Mutating a nanobody against a ribosome hibernation promoting factor

The target was the ribosome hibernation promoting factor of a Verrucomicrobiales bacterium, from a protein family that keeps idle ribosomes dormant. Its site spanned the face of a beta sheet, an exposed edge strand and a neighbouring helix. All structures and binding effects here were predicted by computer, not measured in a laboratory.

Target sequence: MKLVLSTHKVTLSSALKSHVRHCIEKLDHQETHALKAFVNLERDHTGGSDRKYACTMKIALPGQNVVARDSESDLYAAIDLVTKKIQSQLRKRHNKFKAKNHKQAATAKRALRTMAA

Starting nanobody: QVQLQESGGGLVQTGGSLRLSCKASGRTFNINEMAWSRQAPGKQREFVASINLLSGTTYYSGSVKGRFTVSRDNAKETVYLQMNDLKPEDSAVYYCAARIAYDLDTGEPPFTYWGRGTQVTVSS

Predicted structure:
Amino acid sequence: MKLVLSTHKVTLSSALKSHVRHCIEKLDHQETHALKAFVNLERDHTGGSDRKYACTMKIALPGQNVVARDSESDLYAAIDLVTKKIQSQLRKRHNKFKAKNHKQAATAKRALRTMAA
Amino acid sequence: QVQLQESGGGLVQTGGSLRLSCKASGRTFNINEMAWSRQAPGKQREFVASINLLSGTTYYSGSVKGRFTVSRDNAKETVYLQMNDLKPEDSAVYYCAARIAYDLDTGEPPFTYWGRGTQVTVSS
């Protein structure tokens, strides 16, 4: 999955880049056909001192993209929480896809039995 | 390459309003942020306002906060700066900027494209 990272008033360290890449690799393991990840990290957004850092993440997928945002007093916590929100959305999307495929398989199976009769 | 075209500048009286536009064209899909800066004669270019195209978060310099509003129309790849309650000290050339995000696959650092600018003059 291709990864693009932007910041506002956040210093990009090698540790931060590695953490973001690790989080994106976990999303990649969910067997999505993700094309790109866009990650934005911001400091001093409108959430006050308790929400000093915000993370916004978009995962580009065939069809509809998945987006999440969260803010925390700790930058790494914000990234982790957004990653979990994205993971949850990907699971819901995958479950919908499996249910559709099961429905289509059941319909095809019934149609095949009717033709054999 | 990204090309930026500002419009909407002009002459306005103190207390008046103007709306600037900045249209981005070219390879725009990697633009993560659009910003406005300004430069008065004999002064350094200064930040005015910005909008993050992923999060929608806006930022303002202290001198314009409450008077200026930055907004976007992603369908037209256009960013606006609504300038209200204009003062003579707001007179400057206003520049649009587009910031390209860090590409972690290639290692390419962030880069900024600048427009040619549009003149805003506020008369007393």

Residues were numbered sequentially along each chain, without an antibody scheme. The binder's CDR2 loop lay on the sheet, CDR3 ran along the edge strand, and CDR1 touched the sheet nearby. Each round mutated the binder's running best, initially the starting design.

Round 1 combined Thr57→Gly in CDR2 with Ile100→Leu and Leu104→Tyr in CDR3. Thr57 had hydrogen-bonded to the target's Glu42, and Ile100 had no stable contact. Leu104 had paired backbones with the target's Leu3, rested against Leu3, Leu5 and Lys17, and bonded through its backbone to Arg21. Grafting these mutations onto the running best greatly loosened its predicted grip. No reliable pose emerged, though glycine could not have supplied threonine's hydroxyl.

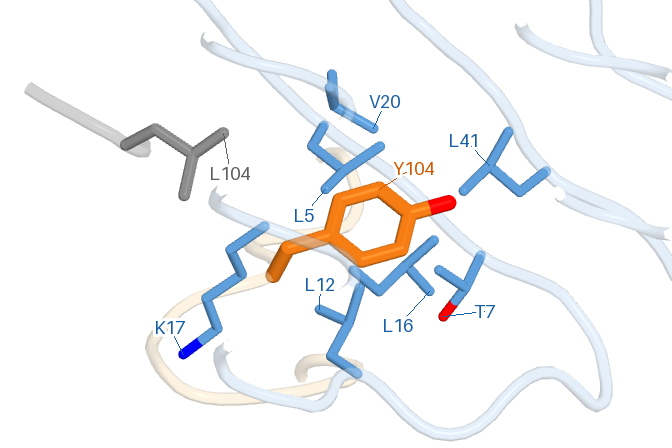
Leu104→Tyr laid onto the earlier pose near the target's Leu5, Lys17 and Val20, with the old side chain gray, the new one orange and target residues blue. Each close-up shows one of several predicted models, with close polar atoms joined by dashes; a bond that most other predictions lack is treated as absent in the text.

Round 2 tried Leu54→His, Tyr102→Trp and Leu104→Glu. Leu54, in CDR2, had covered the target's Phe38, Val39, Asn40, Thr56 and Lys58. Tyr102 had paired backbones with the target's Leu5 and touched Leu12 and Lys17, while Leu104 lay against Leu3 and Leu5. When binding was modelled, the result was a loss relative to the running best. The pose was uncertain, but polar groups may have been poor replacements for leucines on partly greasy surfaces.

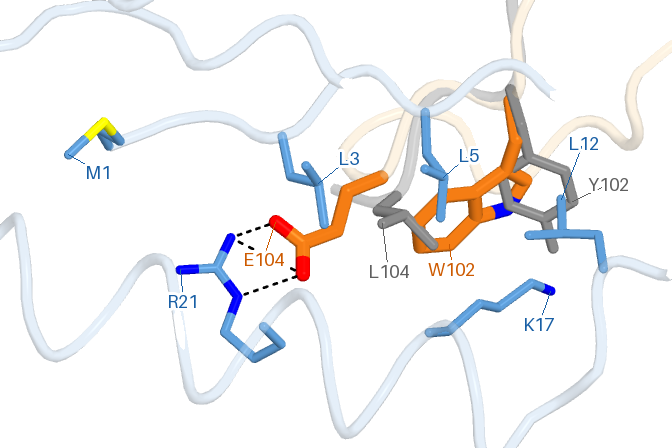
Tyr102→Trp and Leu104→Glu near the target's Leu3, Leu5, Lys17 and Arg21.

Round 3 paired Leu54→Tyr with Ser55→Gly. Beside Leu54's patch on the sheet, Ser55 had hydrogen-bonded to the target's Glu42 and touched Thr56. On a quick pass, the pair seemed to hurt predicted binding badly. Without a dependable pose, crowding by tyrosine and loss of serine's hydroxyl both remained possible causes.

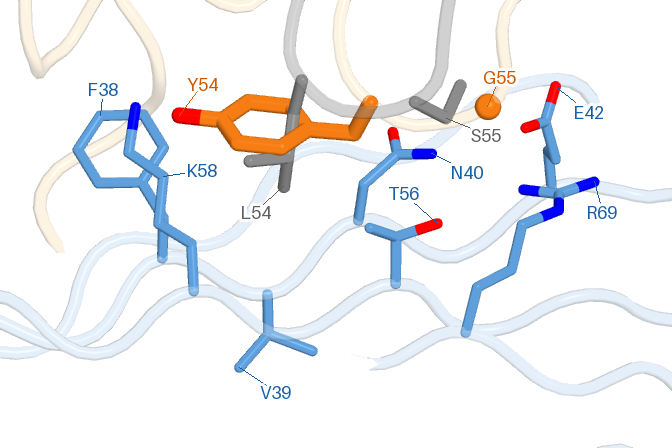
Leu54→Tyr and Ser55→Gly near the target's Phe38, Asn40, Glu42 and Thr56.

Round 4 made Asn52→Ile and Ile100→Leu. Asn52, in CDR2, had hydrogen-bonded to the target's Asn40, whereas Ile100 had held nothing steadily. Here is what the pair did: it raised predicted affinity sharply. Ile52 settled against the target's His8 and Glu42, and Leu100 still made no lasting contact. Nonpolar packing may have been worth more than an exposed hydrogen bond, although neither mutation was tested alone. Both were carried forward.

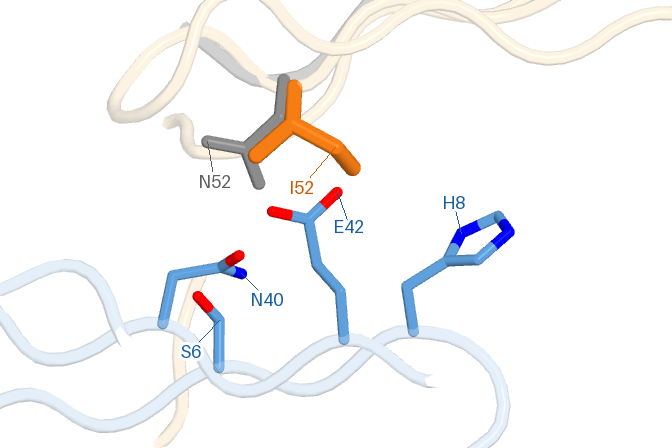
Asn52→Ile among the target's Ser6, His8, Asn40 and Glu42.

Round 5 brought Leu104→Tyr, Asp105→Gln and Phe111→Glu into CDR3. Leu104 had lain between the edge strand and helix. Asp105 had touched the target's Lys2, bonded to the Leu3 backbone and formed a salt bridge with Arg21, while Phe111 had no regular partner. With these mutations made, the model indicated that binding would probably be improved. Tyr104 kept the backbone pairing, added packing against the target's Arg21 and hydrogen-bonded to the Lys17 backbone. Gln105 retained only Lys2, and Glu111 stayed unengaged. The binder's Arg99 and Pro110 also reached the target's Thr7 backbone and Leu12, respectively.

Tyrosine's ring and hydroxyl plausibly suited this partly polar groove, but the credit was shared, and all three mutations were kept. With two of round 1's mutations now accepted, suspicion there fell on Thr57→Gly, albeit in a different background.

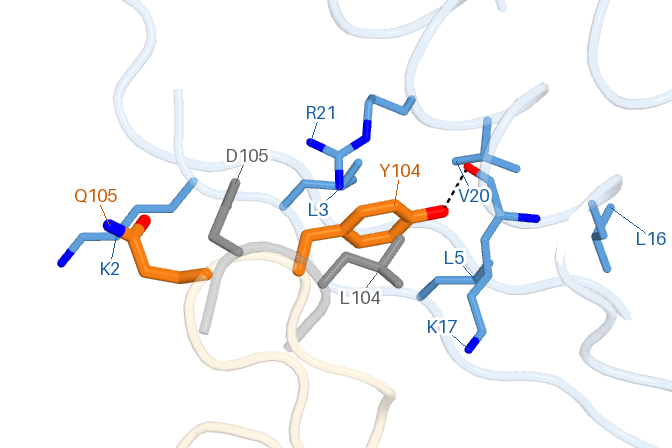
Leu104→Tyr and Asp105→Gln near the target's Lys2, Leu3, Lys17 and Arg21.

Round 6 tested Thr57→Arg and Tyr104→Ile. Thr57 by then bonded to the target's Glu42 and Arg69, and Tyr104 linked strand and helix. The binder carrying both was predicted to underperform the running best by a wide margin. Arg57 formed salt bridges with the target's Glu42 and Asp44 but approached the like-charged Arg69. Ile104 lost the target's Leu5 and Arg21 and the bond to Lys17. Repulsion and poorer packing may have outweighed the new ion pairs.

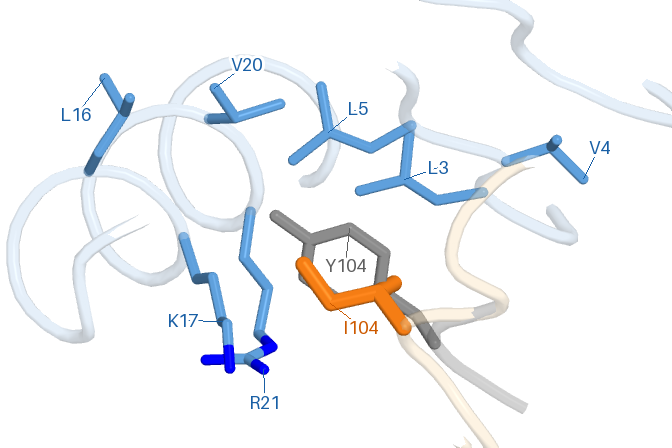
Tyr104→Ile near the target's Leu3, Leu5, Lys17 and Arg21.

Round 7 introduced Tyr104→Pro and Thr106→Ser. Tyr104 had paired backbones with the target's Leu3 and reached the helix, while Thr106 had no consistent contact. Grafting them onto the running best severely weakened its computed hold. Pro104 merely rested on the target's Leu3, and Ser106 remained free. Proline lacks a backbone NH, which likely explained the vanished strand pairing.

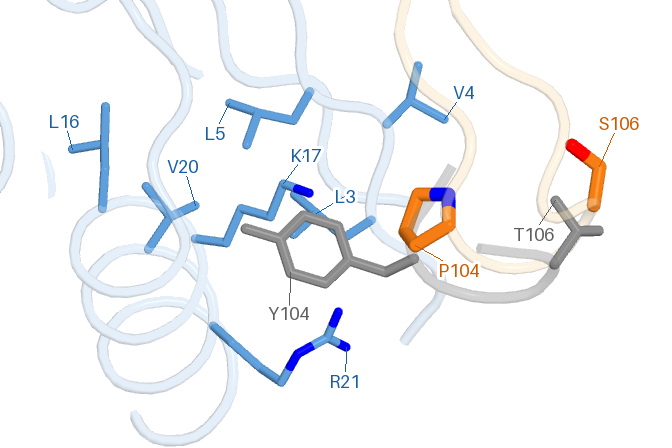
Tyr104→Pro and Thr106→Ser near the target's Leu3, Val4, Leu5 and Lys17.

Round 8 joined Asn30→Gly in CDR1 to Ile52→Val. Asn30 had hydrogen-bonded to the target's Lys36, and Ile52 had leaned on His8 and Glu42. Modelled binding came out roughly level with the running best. Gly30 lost its bond and Val52 kept only Glu42, but the binder's Phe29 gained the target's Val4, Lys36 and Phe38, perhaps compensating. The running best stayed unchanged.

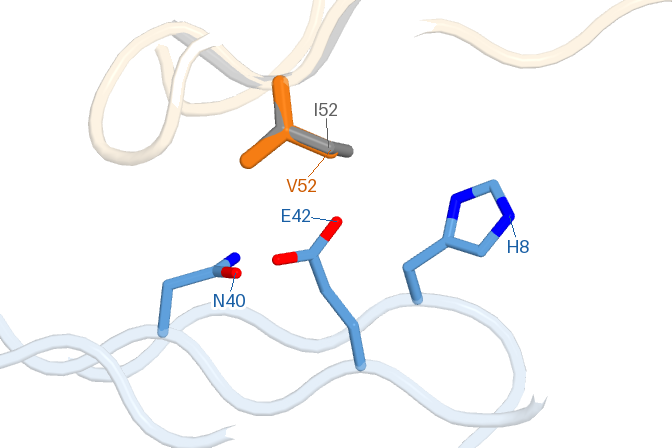
Ile52→Val near the target's His8, Asn40 and Glu42.

Round 9 made Glu33→Asp in CDR1 and Asp103→Asn in CDR3. Glu33 had hydrogen-bonded to the target's His8, and Asp103 had touched Val4. At a glance, the prediction showed heavy damage to binding. Asn103 still touched Val4, but Asp33 lost His8, probably because it was one carbon shorter. The binder's Asn30, Thr57 and Tyr59 each shed a contact too.

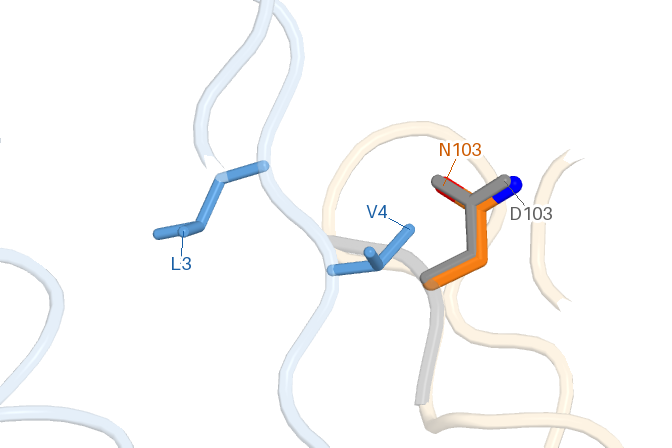
Asp103→Asn beside the target's Leu3 and Val4.

Round 10 combined Tyr59→Thr in CDR2 with Asp103→Asn. Tyr59 had lain against the target's His8 and His45 and bonded to Glu42, while Asp103 sat on Val4. Together they lowered predicted affinity. Thr59 only grazed the target's His8, apparently too short to replace the ring. Asn103 again kept Val4, though a cost from removing its charge could not be excluded.

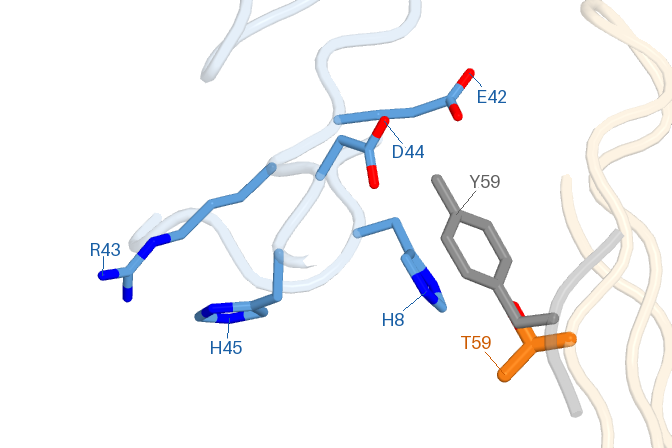
Tyr59→Thr near the target's His8, Glu42 and His45.

Round 11 tried Ser50→Met, Ser55→Arg and Tyr102→His. Ser50, in CDR2, had brushed the target's His8, Ser55 had bonded to Glu42, and Tyr102 had paired with Leu5 and covered Leu12 and Lys17. Were these mutations made, the model suggested, binding would be seriously compromised. No trustworthy pose explained why, although arginine might have been repelled by the target's Lys58 and Arg69.

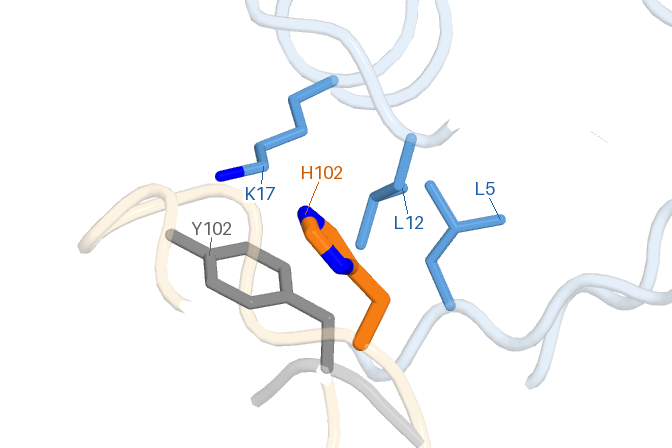
Tyr102→His laid onto the earlier pose near the target's Leu5, Leu12 and Lys17.

Round 12 made Ser50→Gly, Ala101→Thr and Pro110→His. Ser50 had skimmed the target's His8, while in CDR3 Ala101 had rested on Val4 and Ser6, and Pro110 on Leu12. This variant fell far short of the running best in predicted binding. Its placement was unresolved, so contacts offered no explanation, though replacing proline could have loosened the loop.

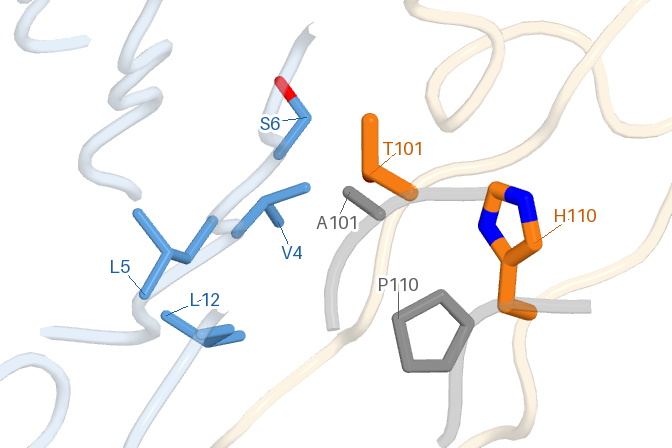
Ala101→Thr and Pro110→His near the target's Val4, Ser6 and Leu12.

Round 13 combined Glu33→Asp, Ser50→Asp and Ile52→Ala. All three old residues had met the target's His8, through a hydrogen bond, a light touch and packing, respectively. Adding these mutations to the running best slackened its predicted grip considerably. Asp50 gained a bond to the target's His8 and a salt bridge with Lys9. However, Asp33 touched His8 without bonding, Ala52 scarcely reached Asn40 and Glu42, and the binder's Tyr59 lost its Glu42 bond. The shortened side chains may have cost more than the new charge pair returned.

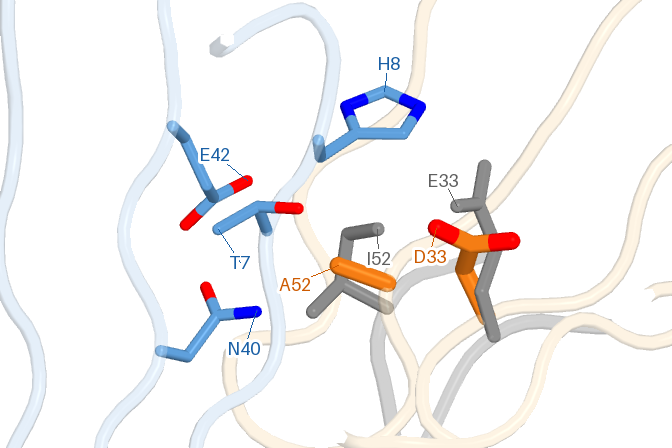
Ile52→Ala and Glu33→Asp near the target's His8, Asn40 and Glu42.

Round 14 tested Ile52→Val, Ser55→Val and Ala101→Trp. Ile52 had pressed on the target's His8 and Glu42, Ser55 had bonded to Glu42, and Ala101 had touched Val4 and Ser6. The computed result for binding was approximate parity with the running best. Trp101 extended to the target's Leu5 and Phe38, and Val55 traded the bond for packing on Thr56 and Arg69. Val52 made only faint contact, and the binder's Leu54 lost the target's Phe38 and Val39. Gains and losses seemed to cancel, and nothing was kept.

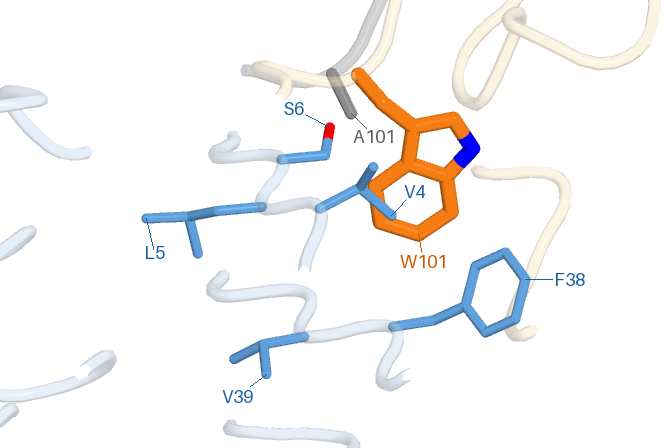
Ala101→Trp against the target's Val4, Leu5, Ser6 and Phe38.

Round 15 paired Asn32→Asp in CDR1 with Thr57→Ser. Asn32 had hydrogen-bonded to the target's Ser6 and Asn40, and Thr57 to Glu42 and Arg69. On a quick pass, the pair seemed about neutral for predicted binding. Both replacements preserved those bonds, suggesting that the hydroxyl at position 57 mattered more than the methyl. Neither was carried forward.

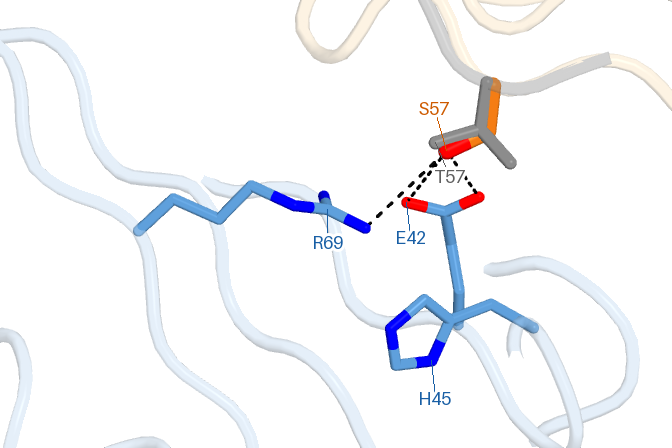
Thr57→Ser near the target's Glu42, His45 and Arg69.

Round 16 made Arg99→Lys and Tyr104→Leu. Arg99 had bonded to the target's Thr7 backbone, and Tyr104 to the Lys17 backbone while filling the groove. Their effect was to lower predicted affinity. Lys99 kept its bond. Leu104 kept the strand pairing and packing partners but exchanged the Lys17 bond for one from its own backbone to the target's Arg21, and the binder's Pro110 left Leu12. This fitted a preference for tyrosine without isolating it.

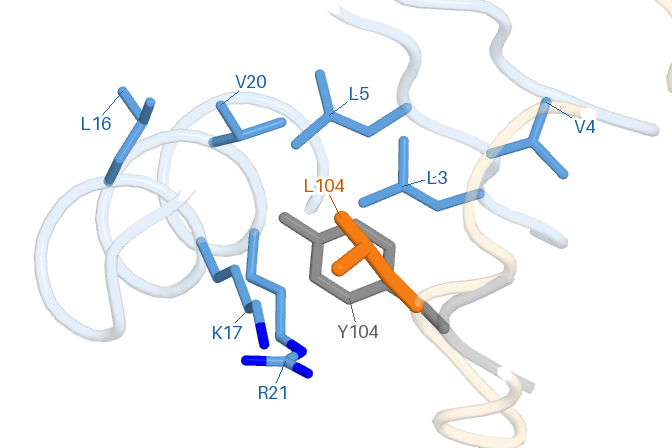
Tyr104→Leu near the target's Leu3, Leu5, Lys17 and Arg21.

The overall best was the round 5 design, carrying Asn52→Ile, Ile100→Leu, Leu104→Tyr, Asp105→Gln and Phe111→Glu. It had a confidently modelled interface and was predicted to bind far better than the start.

Final sequence: QVQLQESGGGLVQTGGSLRLSCKASGRTFNINEMAWSRQAPGKQREFVASIILLSGTTYYSGSVKGRFTVSRDNAKETVYLQMNDLKPEDSAVYYCAARLAYDYQTGEPPETYWGRGTQVTVSS

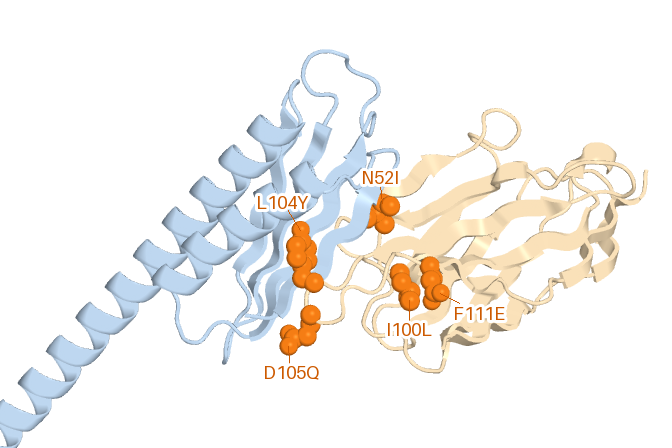
The final complex, with the target pale blue, the binder pale orange and side chains that differ from the start as orange spheres.

The predictions favored a binder that paired the backbone of its positions 102 and 104 with the target's edge strand. They favored tyrosine at both, with Tyr104 reaching the helix. On the sheet, they favored leucine at binder position 54, a branched nonpolar residue at 52 and a small hydroxyl residue at 57. The binder's Glu33 and Tyr59 supplied the reach to engage the target's His8, while positions 30, 32, 55 and 101 tolerated some change.

Although mutations were always tested in groups, the predictions argued against proline at binder position 104, arginine near the target's Arg69, and trimming the binder to Asp33, Ala52, Gly57 or Thr59. New salt bridges did not rescue designs that gave up close packing and hydrogen bonds.